The target was a bacterial cysteine-rich protein of the CPCC family.

Target sequence: MIQSSSVCCPCCGHRTLRERGAFEICPVCFWQDDGQDEHNAAESLGGPNEISLSEGRSNYKLFGASRRQDLTHVRLPRPDERVGDA

Starting nanobody, numbered sequentially along the chain: QVQLQESGGGLVQPGGSLRLSCAASGSISNLSRLGWYRQDPGKGRELVALIYNDDGTIYAGSVKGRFTISRDNAKNTVYLEMSSLKPEDTAVYYCNAVSVSETLDVDQFWGQGTQVTVSS

All structures and effects on binding described here were predicted by computation, and none was measured experimentally.

The first design carried L50R, at a CDR2 leucine that packed against the target's Pro48. It underperformed badly in silico against its parent, the starting nanobody, and was dropped. The complex could not be modelled with confidence, so there were no new contacts to read. A long, charged side chain was probably a poor partner for the nonpolar proline ring.

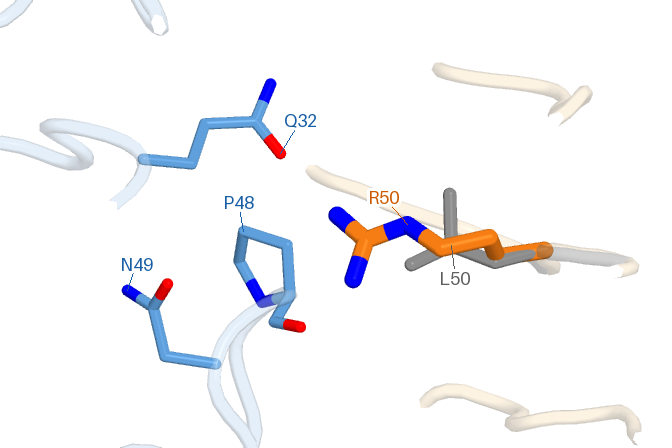
L50R laid onto the parent's pose near target Gln32, Pro48 and Asn49, with the old side chain gray, the new one orange and target residues blue. These views use one predicted model apiece and draw its polar contacts as dashes; some don't hold up in repeat predictions, and the text doesn't count them.

L50V put a smaller hydrophobic residue in place of the same leucine on target Pro48. This too was predicted to be strongly deleterious. Again no reliable pose emerged, which suggested that hydrophobicity alone was insufficient and that leucine's reach or shape mattered.

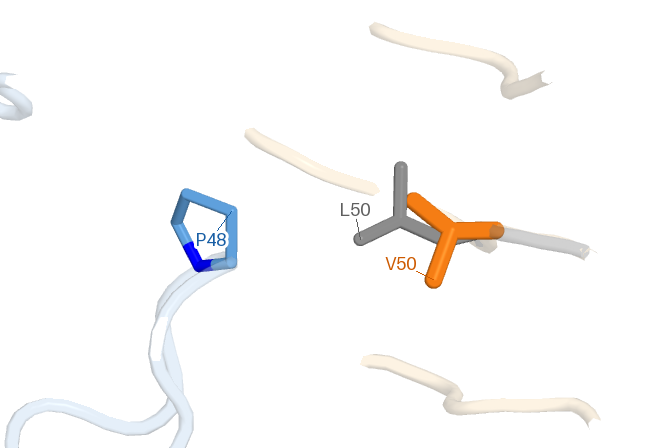
L50V laid onto the parent's pose beside target Pro48.

In CDR3, Leu104 lay against the target's Arg75 and hydrogen-bonded to it through the backbone. The design with L104V underperformed the parent in silico. Valine kept the hydrogen bond and touched target His73, Val74 and Arg75, so lost contacts did not explain the result.

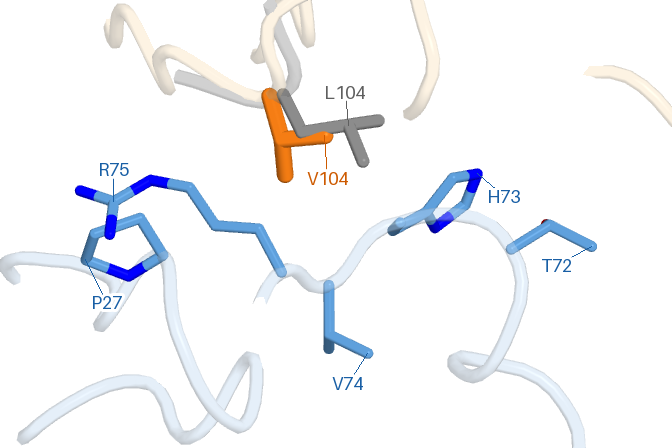
L104V with target Pro27, Thr72, His73, Val74 and Arg75.

V100H changed a CDR3 valine that sat against Phe30, on a target strand, and His73, in a target helix. The substitution was predicted to be deleterious. Histidine retained both partners and added a hydrogen bond to the His73 backbone, but that evidently did not compensate, perhaps because a rigid ring fitted poorly between them.

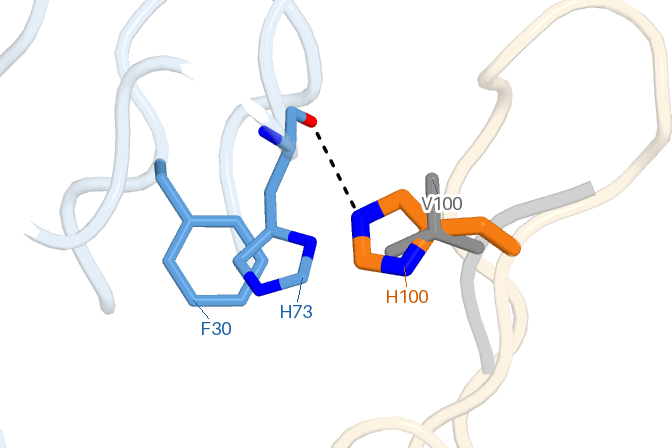
V100H with target Phe30 and His73.

The next design combined Y52F and V98I. Tyr52, in CDR2, had hydrogen-bonded to target Arg67, while Val98, in CDR3, had rested on target Ile25. Together the substitutions were predicted to be severely deleterious, and no dependable pose was found. Either the missing hydroxyl at 52 or the extra bulk at 98 could have been responsible.

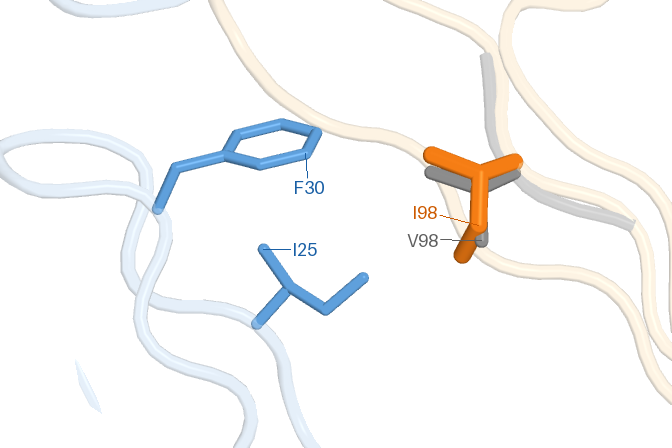
V98I with target Ile25 and Phe30.

L104P returned to the leucine that packed on target Arg75 and made a backbone hydrogen bond with it. In silico, the design underperformed. Proline touched target His73 and Arg75, and the binder's Arg45 reached target Phe23, but the hydrogen bond disappeared, as did the salt bridge from neighbouring Asp105 to Arg75. Proline lacks an amide hydrogen and restricts the backbone, either of which could have disturbed this stretch of CDR3.

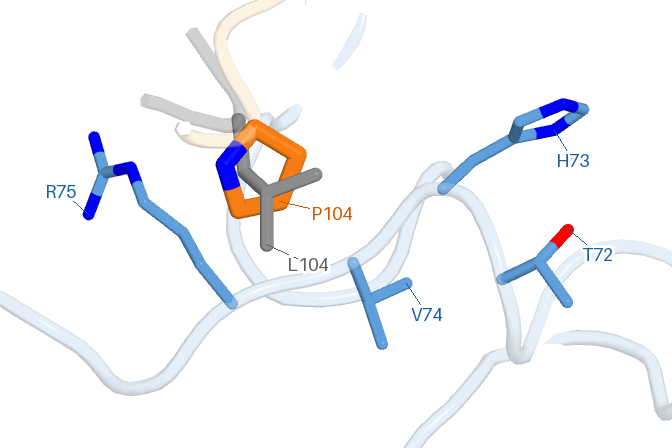
L104P with target Thr72, His73, Val74 and Arg75.

I58Q replaced a CDR2 isoleucine that leaned on Glu50 in a target loop. It was predicted to be beneficial, and this design became the parent. Glutamine still packed on Glu50 and also hydrogen-bonded to the backbone of target Gly47, so a polar amide plausibly suited this loop. Elsewhere, the binder's Arg45 settled against target Phe23, and its Arg33 came near the similarly charged target Arg67.

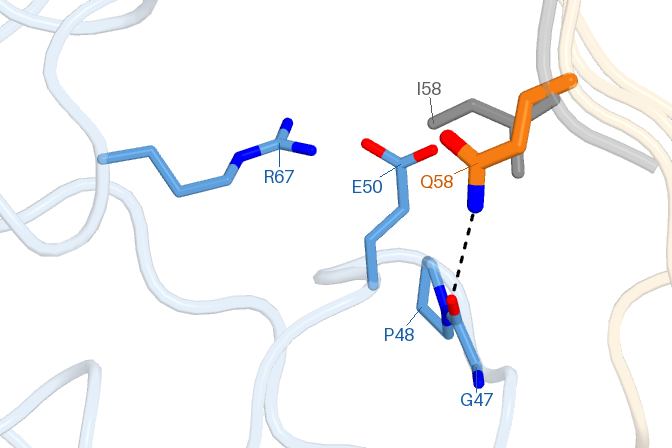
I58Q with target Gly47, Pro48, Glu50 and Arg67.

On this background, V100Y altered the valine lying against target Phe30 and His73. The design underperformed its parent in silico. Tyrosine touched the same residues, and the binder's Arg33 was no longer close to target Arg67. Neither observation explained the loss, although the result with histidine also pointed to a site unsuited to rings.

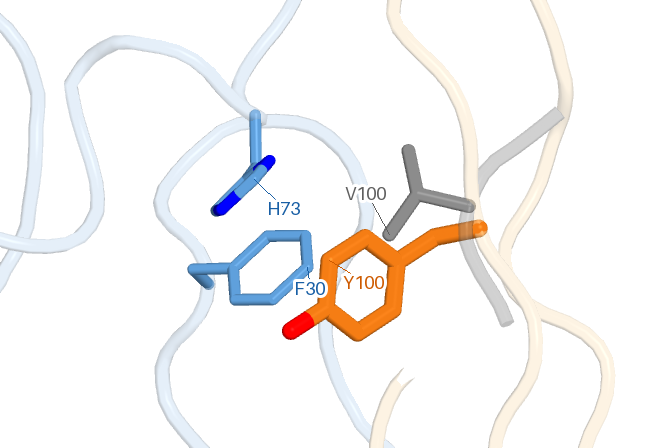
V100Y with target Phe30 and His73.

V100I lengthened that valine, still on target Phe30 and His73, by one carbon. The predicted effect was neutral, and the parent was retained. Isoleucine made the same contacts, suggesting room for a slightly larger side chain of similar branched shape.

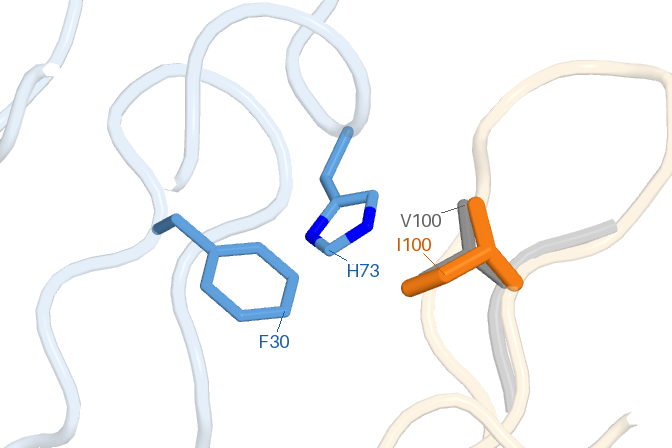
V100I with target Phe30 and His73.

With L104I, the leucine that packed and hydrogen-bonded at target Arg75 became its isomer. The prediction was deleterious. Both interactions survived, leaving no clear explanation in the contacts. Isoleucine, like valine, branches next to the backbone, which may have been awkward in this parent's loop.

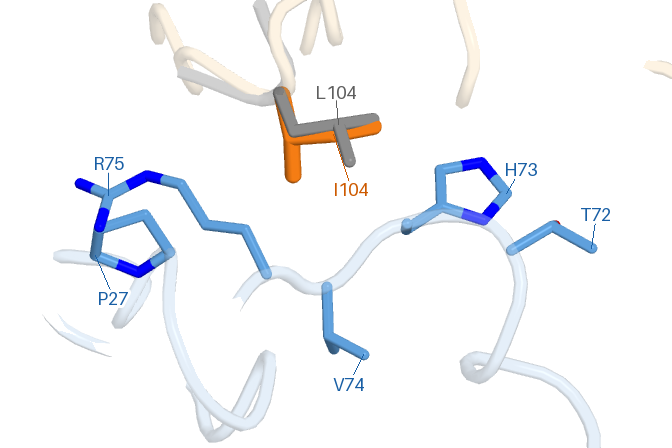
L104I with target Pro27, Thr72, His73, Val74 and Arg75.

S32Y was in CDR1, where the serine had hydrogen-bonded to target His73 in the starting nanobody but only grazed it in the current parent. This design outperformed the parent in silico and took its place, carrying I58Q with it. Tyrosine packed against target Phe30, Asp70 and His73 and hydrogen-bonded to Asp70. Its ring probably filled space that serine had left empty, while placing a hydroxyl within reach of the acidic residue.

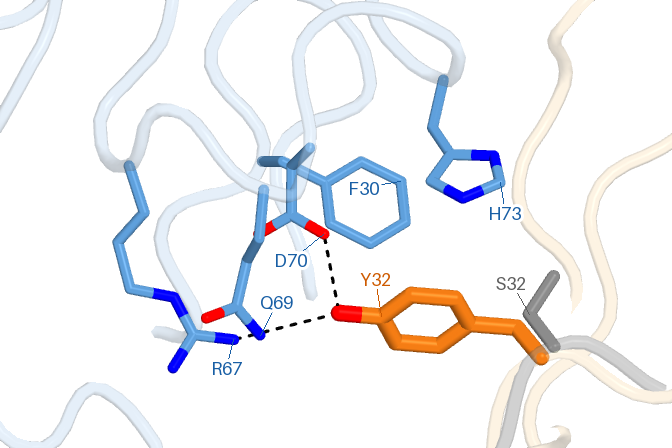
S32Y with target Phe30, Arg67, Gln69, Asp70 and His73.

Y52E put an acid in place of the tyrosine that hydrogen-bonded to target Arg67. It was predicted to be deleterious. Glutamate formed a salt bridge with Arg67 but also sat near the target's Glu50, and that repulsion may have outweighed the attraction. The binder's Tyr32 gained contact with target Ile25, while Leu104 lost target His73 and Gln108 lost its hydrogen bond to target Gln32.

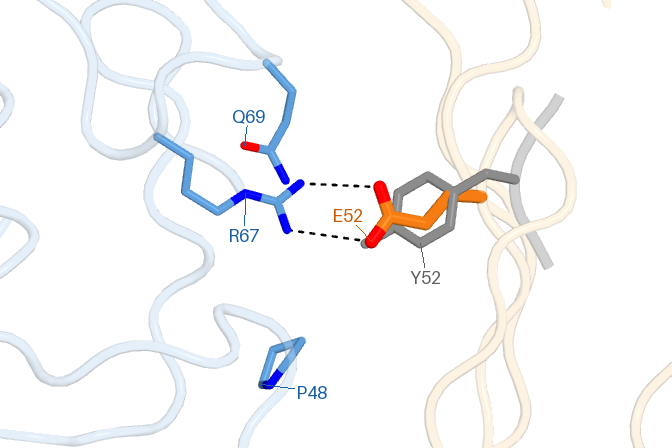
Y52E with target Pro48, Arg67 and Gln69.

V100T introduced a hydroxyl at the valine, which in this parent packed only on target Phe30. The substitution was predicted to be neutral and was not kept. Threonine touched both Phe30 and His73, while the binder's Leu104 lost contact with His73. Since threonine resembles valine in outline, shape seemed to matter more here than strict hydrophobicity.

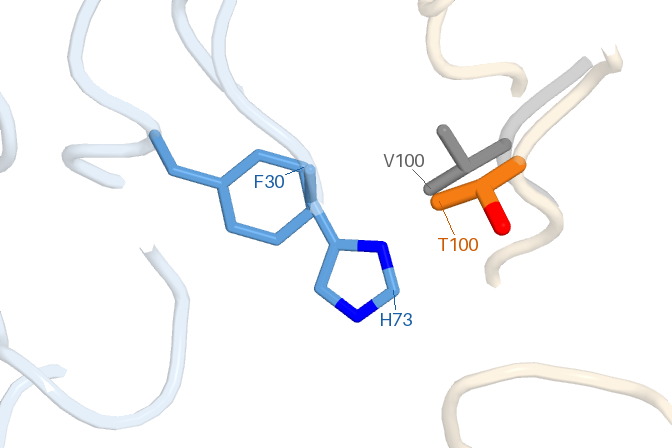
V100T with target Phe30 and His73.

L104I was then made in the Tyr32 parent, where the leucine touched target His73 as well as Arg75 and retained its backbone hydrogen bond. This time the prediction was neutral, leaving the parent unchanged. Isoleucine held no persistent contact with the target, but the binder's Asp105 gained packing on target Pro27 and Arg75, and Gln108 on target Ile25. Those contacts may have compensated, and the cost of this substitution apparently depended on the background.

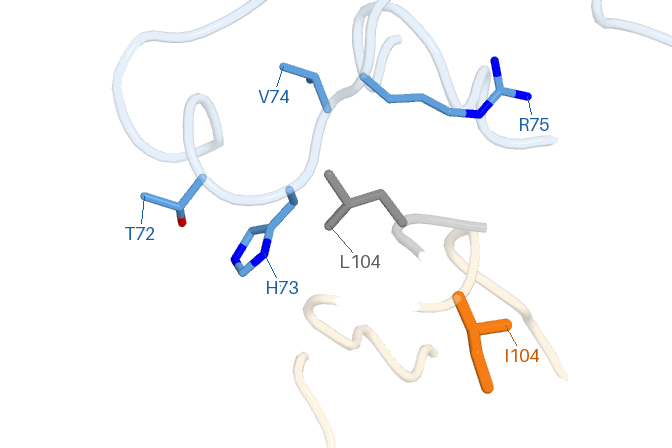
L104I with target Thr72, His73, Val74 and Arg75.

Q58V and V100I were tried together. Gln58 had hydrogen-bonded to the target's Gly47 backbone and packed on Glu50, and Val100 had touched target Phe30. In silico the design was on a par with the parent, which stayed. Val58 kept only the Glu50 contact, and Ile100 reached both Phe30 and His73. The binder's Leu104 lost target His73, and Gln108 lost its hydrogen bond to target Gln32. The substitutions may have offset each other, or the hydrogen bond at 58 may have been dispensable here.

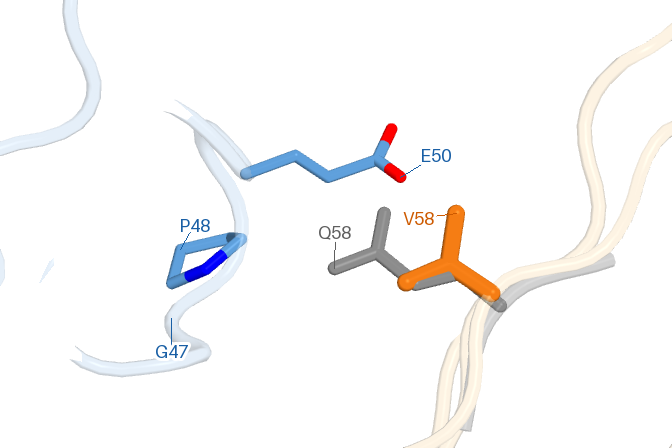
Q58V with target Gly47, Pro48 and Glu50.

Another design paired V100I with L104F, changing the valine on target Phe30 and the leucine that engaged target His73 and Arg75. The combination was predicted to be beneficial, and both substitutions passed into the new parent. Ile100 packed on Phe30 and His73, while Phe104 preserved leucine's contacts, including the backbone hydrogen bond. The binder's Gln58 gained a hydrogen bond to the target's Pro48 backbone, and Gln108 lost its bond to target Gln32. An aromatic ring could plausibly lie well against histidine and arginine. V100I alone had been neutral in an earlier parent, but L104F was never tested alone, so the gain belonged to the pair.

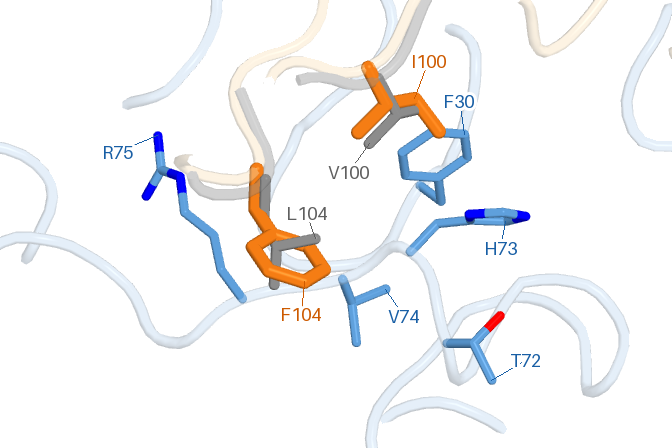
L104F and V100I with target Phe30, Thr72, His73, Val74 and Arg75.

F104Y added a hydroxyl to the phenylalanine that lay on target His73 and Arg75 and hydrogen-bonded to the Arg75 residue through the backbone. Its effect was predicted to be neutral, so phenylalanine remained. Tyrosine reproduced those interactions, and the binder's Tyr32 regained packing on target Asp70. The added hydroxyl found no partner on the target, consistent with the two rings being interchangeable.

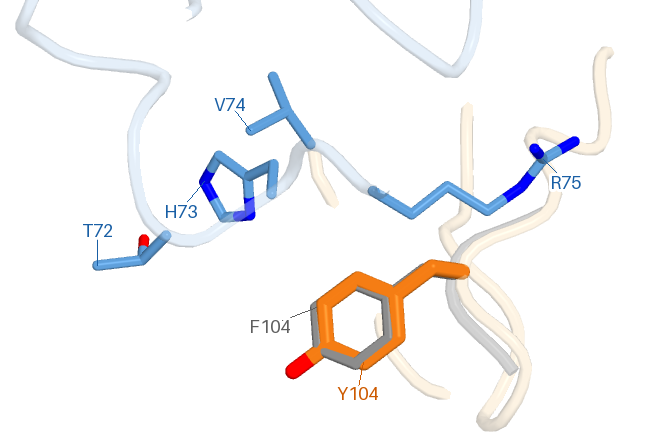
F104Y with target Thr72, His73, Val74 and Arg75.

V98L enlarged the CDR3 valine resting on target Ile25. The design underperformed by a wide margin in silico and was discarded. Leucine still touched Ile25, and the binder's Phe104 picked up target Val74. However, Tyr32 lost its hydrogen bond to target Asp70, Arg45 left target Phe23, and Arg33 moved away from target Arg67. Such scattered changes suggested that extra bulk at a snug site had shifted the binder, which would also fit the earlier design containing V98I.

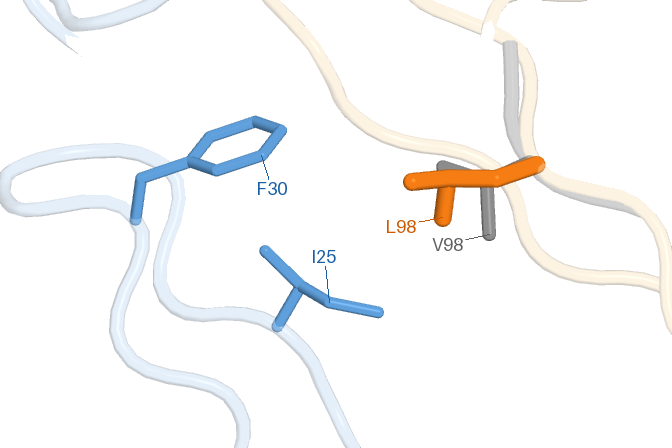
V98L with target Ile25 and Phe30.

The best design overall carried S32Y, I58Q, V100I and L104F. It far outperformed the starting nanobody in silico, and its interface was modelled with confidence.

Final sequence: QVQLQESGGGLVQPGGSLRLSCAASGSISNLYRLGWYRQDPGKGRELVALIYNDDGTQYAGSVKGRFTISRDNAKNTVYLEMSSLKPEDTAVYYCNAVSISETFDVDQFWGQGTQVTVSS

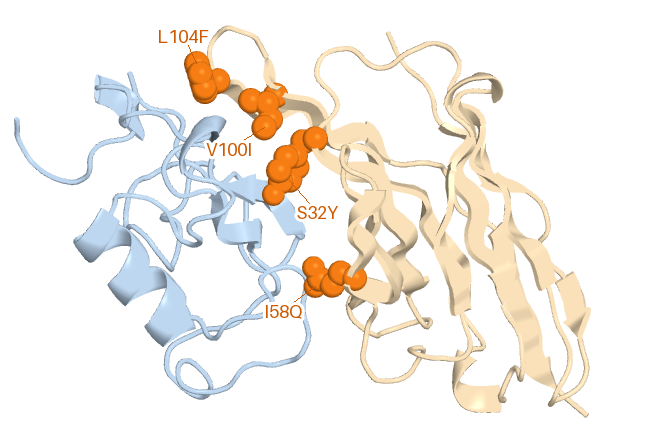
The final complex, with the target pale blue, the binder pale orange and the side chains that differ from the start shown as orange spheres.

The predictions favored a binder that covered the target's nonpolar strand residues with closely fitting side chains. Val98 and Val106 lay on target Ile25, with Val106 also reaching Pro27 and Phe30, and the framework residues Tyr37, Arg45 and Trp110 packed on target Phe23. Position 98 did best as valine, since both designs that enlarged it fared much worse. Position 100 accepted valine, isoleucine or threonine, whereas histidine and tyrosine were disfavored.

Around target His73, the predictions favored tyrosine at binder position 32, where it could also hydrogen-bond to Asp70, and phenylalanine or tyrosine at 104 alongside Ile100. Valine, proline and isoleucine at 104 brought no gain and usually a loss. The final model also retained the backbone hydrogen bond from 104 to target Arg75 and the salt bridges from Asp105 to target Arg75 and Arg78. Asp105 itself was never varied, nor were the binder's Arg33 and Tyr37, which hydrogen-bonded to target Gln32.

At the target's Gly47 and Pro48 loop, the preference was for leucine at binder position 50, beside Leu47, with arginine and valine both strongly disfavored. Glutamine at 58 improved on isoleucine, although valine was tolerated there in combination with Ile100. Tyr52 was best left as the uncharged partner of target Arg67, avoiding an acid near target Glu50. Throughout, the predictions favored side chains suited to their site in shape and charge, and a new hydrogen bond or salt bridge did not by itself make a design better.